An isoleucine on a strand of the target, a bacterial DUF3363 domain-containing protein, offers a nonpolar surface amid charged and polar neighbours. The binder facing it is a 117-residue nanobody.

Target sequence: MALRPCNRELAQAAKDIAADTGLAHRPVADGQRVAGIYRRSVMLASGRYTMLDDGMGFSLVPWKPVIEQRLGQQLAATVRGGGVSWEIGRQRGPAVG

Starting nanobody: EVQLVESGGGLVQTGGSLRLSCTASGSISSFFLMGWYRQVPGTQYELVAGIYSNGRTFYEDSVKGRFTISRDNAKNTLYLQMNSLKPEDTGMYYCAGFSLRTFSRSWGQGTQVTVSS

Predicted starting complex, target first:
């Protein structure tokens, strides 16, 4: 796969986010499920990426429209073979049950 | 299930201050992140401030420098100190706790903050 330009761009974005937030970057392995709070997104030449923050560090995961209105919510993603699957965490409380 | 109850909201003039409290029915150390959401009329819920179990905090740009999140684990209580309040800060404020273990968010019924011009 010809992902070298994307990898450099993604690595630089991760360094910038780490410097800005003080969080350690945790790269996502193929097939790995990562979860956290959707803190922000970044637009790179290769596409839009999602910052998931789990308190120990952060991961950058390809963005998809299904999470457009989920900023600040708990999400999980599995990255596999160039695709991404998103899960939205359950909400509990009197207002949302 | 940990229940969260917010308090401290009210009516305040522009430039004023309020301190919100959120008391948990159980240990807040089980949450990897606690935070404050607000819903401003006509908008979606916004996570305005958060504090991680390791003490690290973050803030939305619109409240940075004016709001301070803190917590007291011994009292199972989360706080939001809101200074230099603006009419745009008007809304229902919710305390939330996030669990990685259960992949779920807990939050309460909210407390109303109204900032008059």
């Amino acid at each position: 796969m010809a992902l070298r330009p994307c990898n450099r761009e993604l690595a630089q974005a991760a360094k910038d986010i780490a410097a800005d937030t003080g969080l350690a970057h945790r790269p996502v392995a193929d097939g790995q499920r990562v979860a956290g709070i959707y803190r922000r997104s970044v637009m790179l030449a290769s596409g839009r990426y999602t910052m998931l923050d789990d308190g120990m560090g952060f991961s950058l995961v390809p963005w998809k429209p299904v999470i457009e209105q989920r900023l600040g919510q708990q999400l999980a993603a599995t990255v596999r073979g160039g695709g991404v699957s998103w899960e939205i965490g359950r909400q509990r409380g009197p207002a949302v049950g | 299930e940990v229940q969260l109850v917010e308090s401290g909201g009210g009516l305040v003039q522009t430039g004023g201050s309020l301190r919100l409290s959120c008391t948990a029915s159980g240990s807040i150390s089980s949450f990897f992140l606690m935070g404050w959401y607000r819903q401003v009329p006509g908008t979606q819920y916004e996570l305005v401030a958060g504090i991680y179990s390791n003490g690290r905090t973050f803030y939305e740009d619109s409240v940075k420098g004016r709001f301070t999140i803190s917590r007291d684990n011994a009292k199972n209580t989360l706080y939001l100190q809101m200074n230099s309040l603006k009419p745009e800060d008007t809304g229902m404020y919710y305390c939330a706790g996030f669990s990685l273990r259960t992949f779920s968010r807990s939050w309460g019924q909210g407390t109303q903050v109204t900032v008059s011009s």

All structures and binding changes here come from computer prediction, not from experiment. Numbering runs sequentially along each chain and follows no antibody scheme.

At the start, that isoleucine, target Ile37, meets binder Phe32 and Leu33 of CDR1 and Phe98 of CDR3. Each variant is compared with the reference, meaning the best design so far.

## Variant 1

Should the R56M variant bind the target worse than the reference?

Result: Yes, it is predicted to bind far worse. In CDR2, binder Arg56 rests against target Leu23. With methionine, the nanobody cannot be placed reliably, so no new contacts explain the drop.

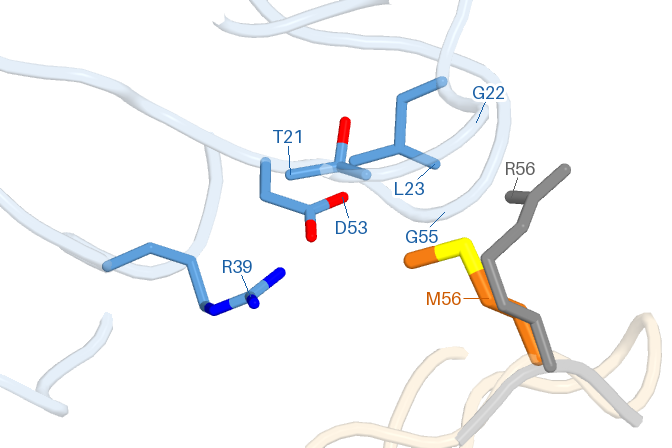
R56M overlaid on the reference pose, with the old side chain gray, the new one orange, and target residues including Leu23, Arg39 and Asp53 blue. Dashes in these pictures mark polar contacts in a single prediction; some don't hold up in repeat predictions, and the text doesn't count them.

## Variant 2

Is predicted binding lower or higher after L33R?

Result: Much lower. Binder Leu33 touches target Ile37, whereas arginine leaves the binding mode uncertain. A charge probably suits this nonpolar contact poorly.

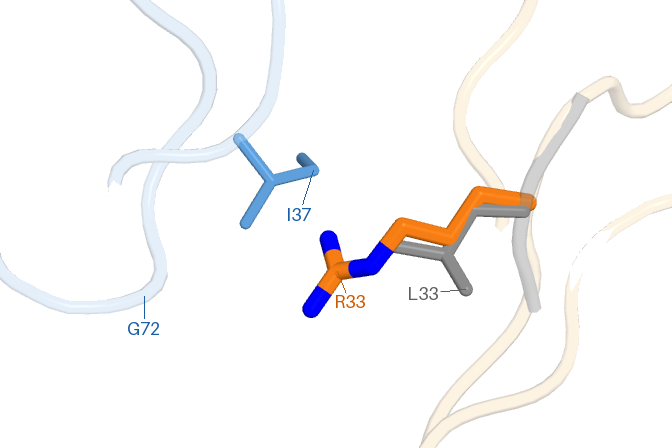
L33R overlaid on the reference pose, beside target Ile37 and Gly72.

## Variant 3

What is the expected binding consequence of R105D?

Result: Enhanced binding, and this variant becomes the reference. In CDR3, binder Arg105 hydrogen-bonds to target Gln91 and pairs backbones with Arg90 and Arg92. Aspartate stays against target Gln91 and bonds to the Gly93 backbone.

Binder Tyr45, Tyr94 and Trp107 also gain contact with target Pro94, although the losses include binder Glu1's salt bridge to target Arg92. An acid may suit this arginine-rich loop better than another positive charge.

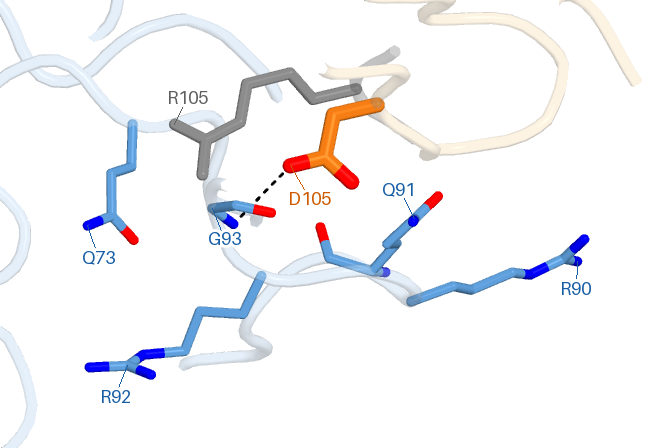
R105D beside target Arg90, Gln91, Arg92 and Gly93.

## Variant 4

Is S104L predicted to be affinity-enhancing, affinity-reducing or affinity-neutral?

Result: Roughly affinity-neutral, so serine stays. Binder Ser104 makes a backbone hydrogen bond with target Gln74, while leucine instead leans on target Arg90. The two contacts may be of similar value.

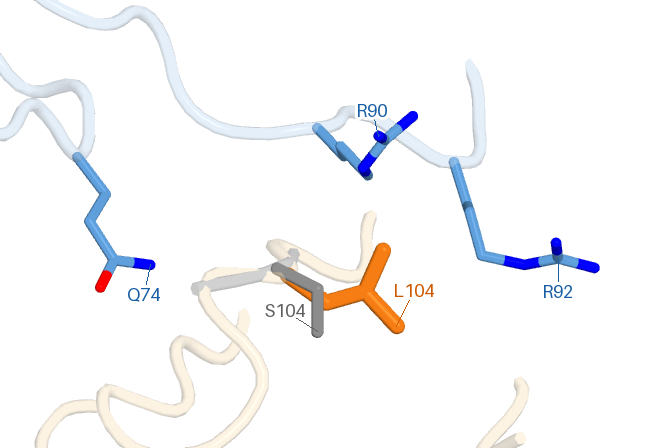
S104L near target Gln74, Arg90 and Arg92.

## Variant 5

Does R56F help or hurt predicted binding?

Result: It hurts. Binder Arg56 lies against target Leu23, but phenylalanine only grazes target Thr21. The rigid, uncharged ring seems a poor substitute for a long, flexible cation.

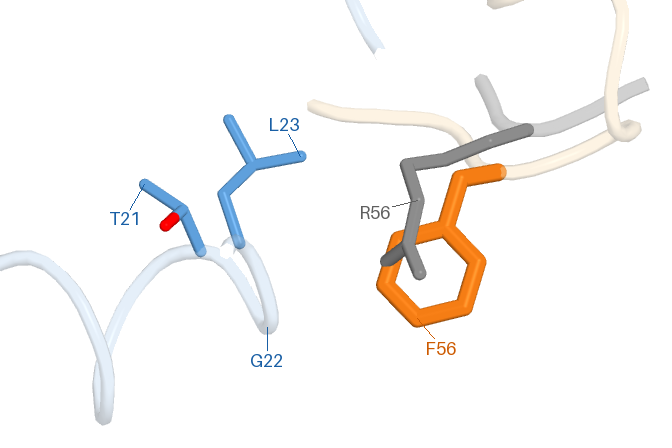
R56F near target Thr21, Gly22 and Leu23.

## Variant 6

Should D105W leave binding weaker than in the reference?

Result: Yes, far weaker in the prediction. Binder Asp105 contacts target Gln91 and the Gly93 backbone, while tryptophan yields no dependable arrangement. Its bulk may be hard to fit against this loop.

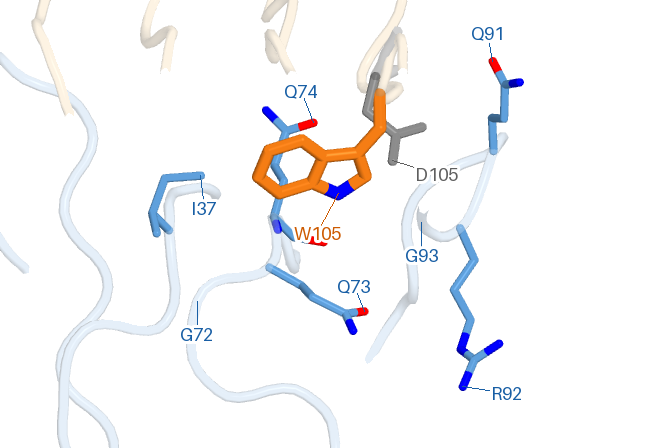
D105W overlaid on the reference pose, near target Gln91, Arg92 and Gly93.

## Variant 7

After F103K, is modelled binding lower or higher?

Result: Much lower. In CDR3, binder Phe103 nestles among target Gln74, Leu75, Ala76, Glu87, Ile88 and Gly89. The lysine variant has no trustworthy placement, plausibly because a thin, charged chain cannot replace a ring spanning both segments.

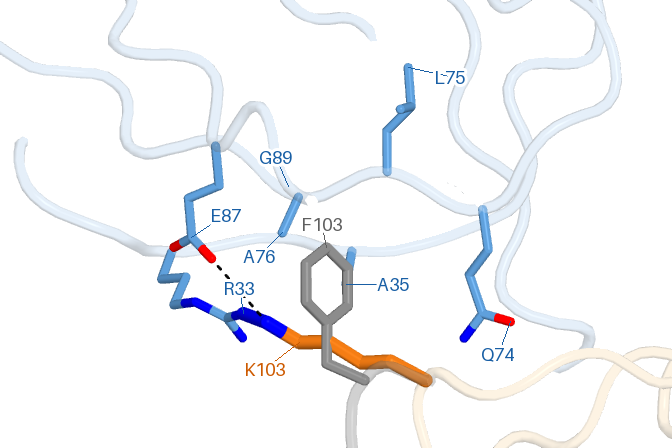
F103K among target Gln74, Leu75, Ala76, Glu87 and Gly89.

## Variant 8

How would you summarise the predicted effect of Y52F?

Result: Enhanced binding, so Y52F joins R105D in the reference. In CDR2, binder Tyr52 hydrogen-bonds to target Asp53 and also touches Gly55. Phenylalanine gives up that bond but lies along target Asp53, Asp54 and Gly55.

Binder Asn54 regains a bond to the target Gly55 backbone, and target Gln74 gains contact with binder Phe32 while losing its bond to binder Ser104. Ring packing appears to matter more here than the hydroxyl.

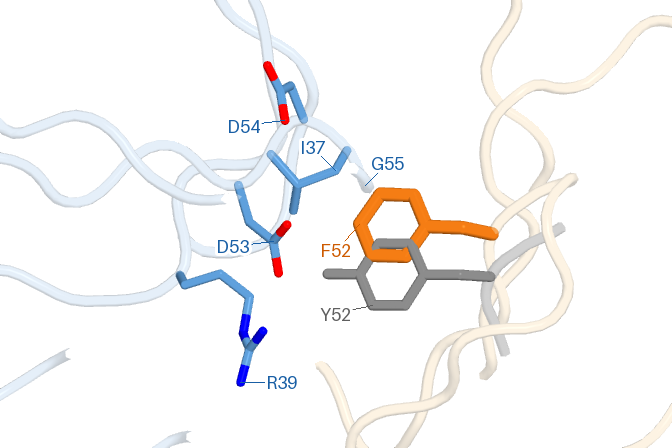
Y52F beside target Ile37, Asp53, Asp54 and Gly55.

## Variant 9

Does F58D class as enhancing, reducing or neutral for computed affinity?

Result: Strongly reducing. In CDR2, binder Phe58 lies against target Arg39. Aspartate could in principle pair with that arginine, yet no reliable complex emerges, suggesting that opposite charge cannot replace the aromatic face.

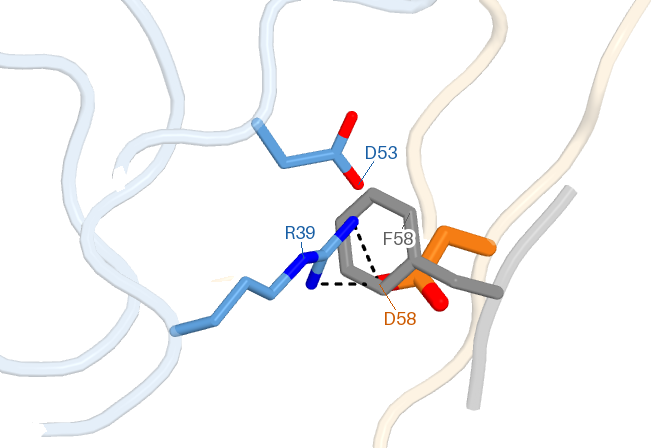
F58D near target Arg39 and Asp53.

## Variant 10

Is F58N expected to help or hurt binding?

Result: It hurts. Binder residue 58 leaves target Arg39 for Ile37, and the nanobody shifts. Despite new contacts elsewhere, binder Phe32 loses target Ile37, and binder Tyr37 and Leu47 lose their interactions with target Gly72. The original ring may help set the nanobody's orientation.

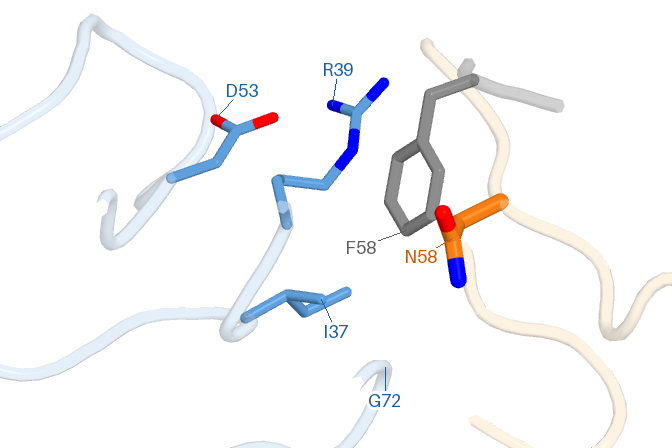
F58N with target Ile37, Arg39, Asp53 and Gly72.

## Variant 11

Should the F58K variant bind less well than the reference?

Result: Yes, much less well, as modelled. Lysine replaces the binder ring resting on target Arg39, and the placement becomes uncertain. Repulsion may contribute, but aspartate also fares badly, making the missing ring a likely common cause.

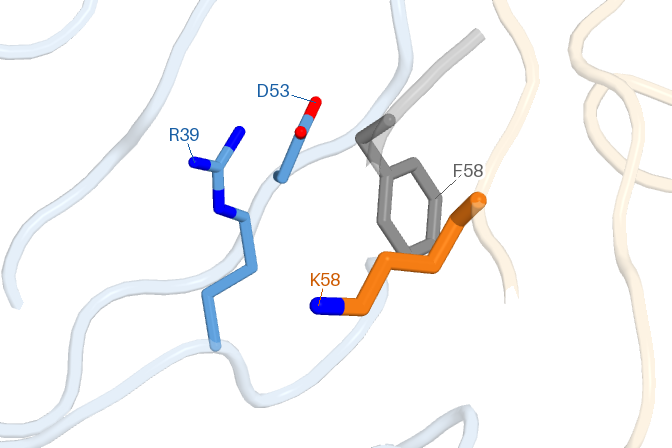
F58K near target Arg39 and Asp53.

## Variant 12

Does F103S make predicted binding lower or higher?

Result: Lower. Serine hydrogen-bonds to target Arg33 but gives up binder Phe103's broad contact with target Gln74 to Ala76 and Glu87 to Gly89. The polar bond apparently cannot repay the lost packing.

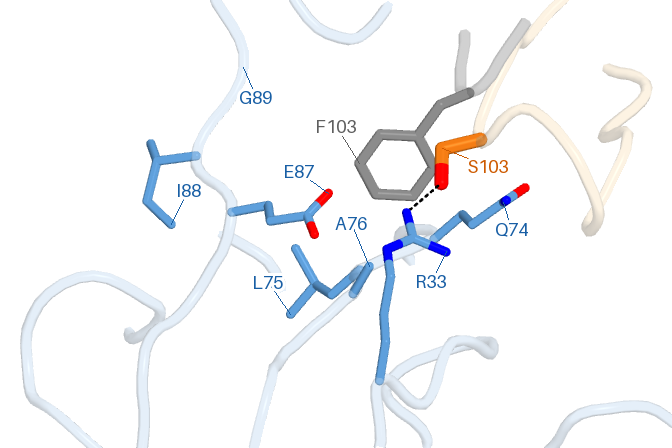
F103S with target Arg33, Gln74 to Ala76 and Glu87 to Gly89.

## Variant 13

What does R56Y do to modelled binding?

Result: It reduces binding. In the current reference, binder Arg56 touches target Leu23 and Gly55 and forms a salt bridge with Asp53, despite lying near positive Arg39. Tyrosine keeps the packing but loses the bridge. Methionine and phenylalanine also remove the charge, which suggests that it is useful here.

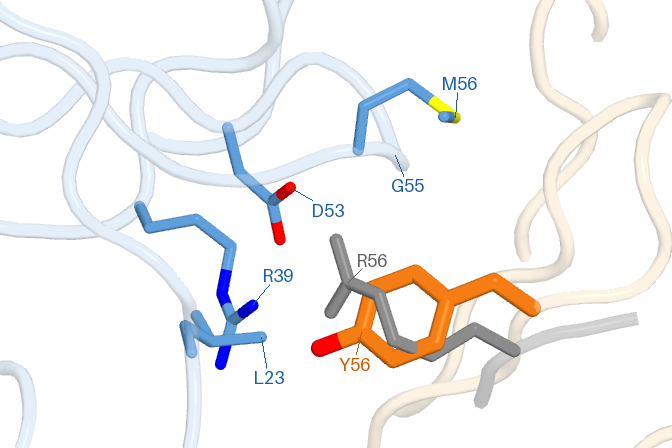
R56Y among target Leu23, Arg39, Asp53 and Gly55.

## Variant 14

Which prediction fits N54S: affinity-enhancing, affinity-reducing or affinity-neutral?

Result: Affinity-reducing. Binder Asn54 hydrogen-bonds to the backbone of target Gly55. Serine hardly reaches that glycine, and binder Arg56 loses contact with it too. The new side chain is probably too short to keep the bond.

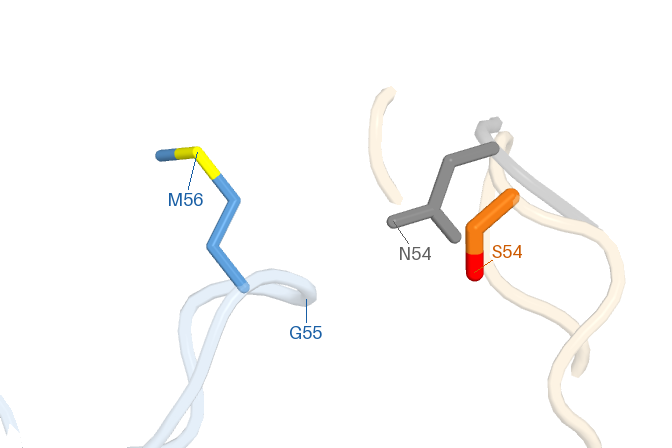
N54S beside target Gly55 and Met56.

## Variant 15

Does F58W help or hurt computed binding?

Result: It hurts. Binder residue 58 trades target Arg39 for Ile37 and Gly72, and the nanobody moves. As with asparagine, binder Phe32 leaves target Ile37 and binder Tyr37 loses its bond to target Gly72. Being aromatic is evidently not enough, and size may matter too.

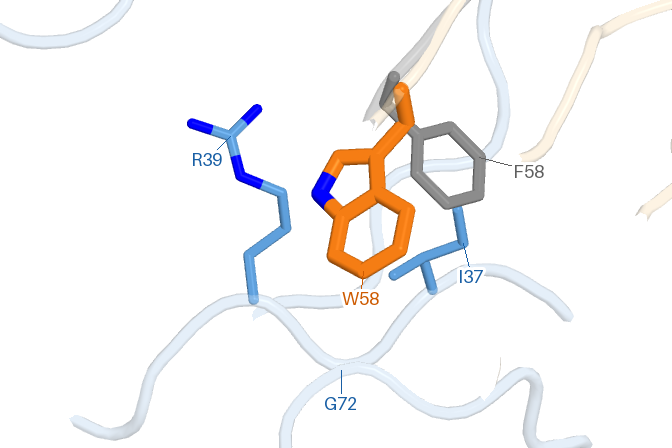
F58W with the reference binder overlaid on the new pose, near target Ile37, Arg39 and Gly72.

## Variant 16

Would you expect F58Y to bind worse than the reference?

Result: Yes, it is predicted to bind worse. Tyrosine keeps the contact with target Arg39 and adds Ile37. However, binder Phe32 loses target Ile37, binder Tyr37 loses its bond to target Gly72, and binder Phe103 trades target Gln74 for Arg33. Even an added hydroxyl seems to disturb the wider interface.

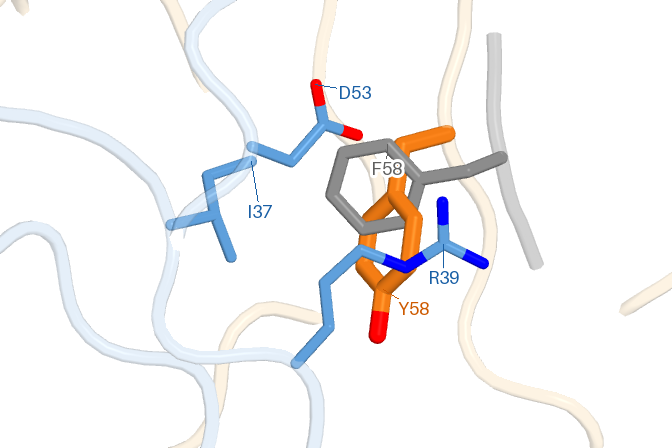
F58Y near target Ile37, Arg39 and Asp53.

## Variant 17

Is expected binding lower or higher with L33F?

Result: Higher, and the mutation is carried into the reference. Like leucine, binder Phe33 sits against target Ile37. Elsewhere, binder Ser104 recovers its backbone hydrogen bond with target Gln74, and binder Trp107 reaches target Gln73. The larger nonpolar side chain may seat the nanobody better without introducing the charge that arginine does.

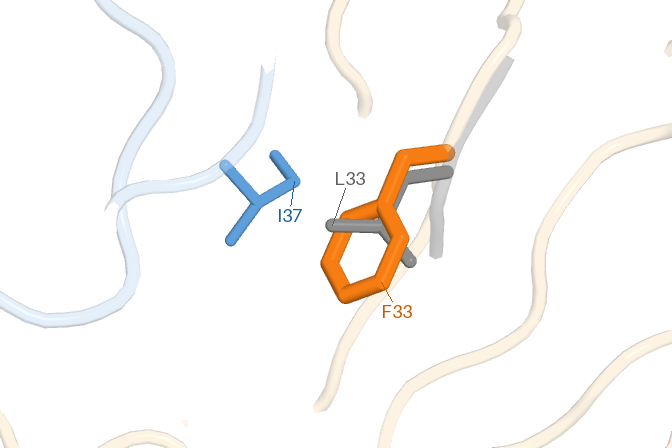
L33F beside target Ile37.

## Variant 18

What is the predicted consequence of F52R for binding?

Result: Greatly reduced binding. Binder Phe52 now covers target Ile37, Asp53, Asp54 and Gly55. Arginine forms a salt bridge with target Asp53 but leaves Ile37 and Asp54 and approaches positive Arg39. Binder Arg56 meanwhile loses target Leu23 and its own bridge to Asp53. Lost ring packing and competition between the binder arginines may both contribute.

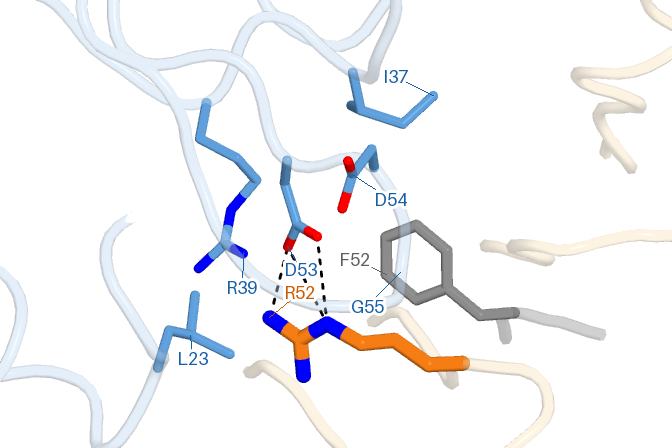
F52R among target Leu23, Ile37, Arg39 and Asp53.

## Variant 19

Is F52Q enhancing, reducing or neutral for predicted affinity?

Result: Strongly reducing. Glutamine replaces the binder ring that covers target Ile37 and Asp53 to Gly55, and the complex cannot be modelled with confidence. Together with tyrosine and arginine, this suggests a preference for a nonpolar ring.

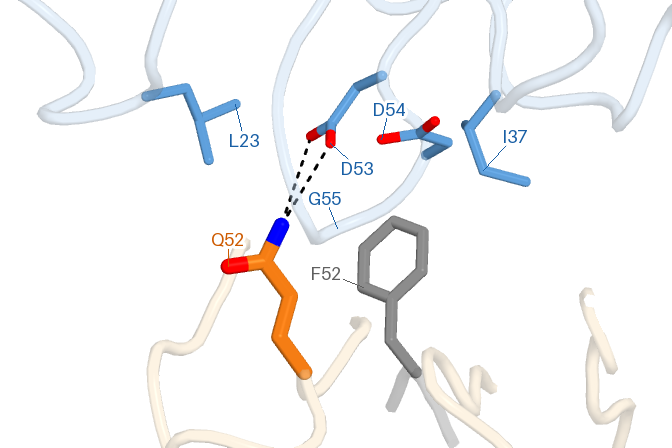
F52Q near target Ile37, Asp53, Asp54 and Gly55.

## What this target wants

The best design carries L33F + Y52F + R105D. It is predicted to bind far better than the starting nanobody, and its interface is modelled with confidence.

Final sequence: EVQLVESGGGLVQTGGSLRLSCTASGSISSFFFMGWYRQVPGTQYELVAGIFSNGRTFYEDSVKGRFTISRDNAKNTLYLQMNSLKPEDTGMYYCAGFSLRTFSDSWGQGTQVTVSS

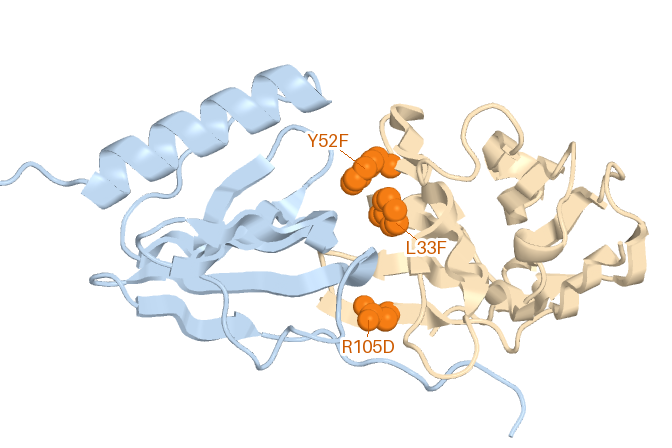
The whole final complex, with the target pale blue, the binder pale orange, and the side chains changed by L33F + Y52F + R105D as orange spheres.

The predictions favor nonpolar rings around target Ile37, supplied by binder Phe32, Phe33, Phe52 and Phe98, although only positions 33 and 52 are tested by mutation. They also favor binder Phe58 against target Arg39 and binder Phe103 across the target segments around Leu75 and Ile88.

Polar side chains are preferred at specific places: binder Asn54 for the target Gly55 backbone, binder Arg56 for target Asp53, and binder Asp105 beside the target loop bearing Arg90 and Arg92. Binder position 104 accepts serine or leucine. The modelled interface also uses the framework, with binder Tyr37 and Leu47 at target Gly72, and binder Tyr45, Tyr94 and Trp107 at target Pro94.

On the binder, the predictions argue against arginine at 33, charged or small polar replacements for the rings at 52, 58 and 103, an uncharged residue at 56, serine at 54 and tryptophan at 105. At position 58, even tyrosine and tryptophan are expected to bind less well than phenylalanine.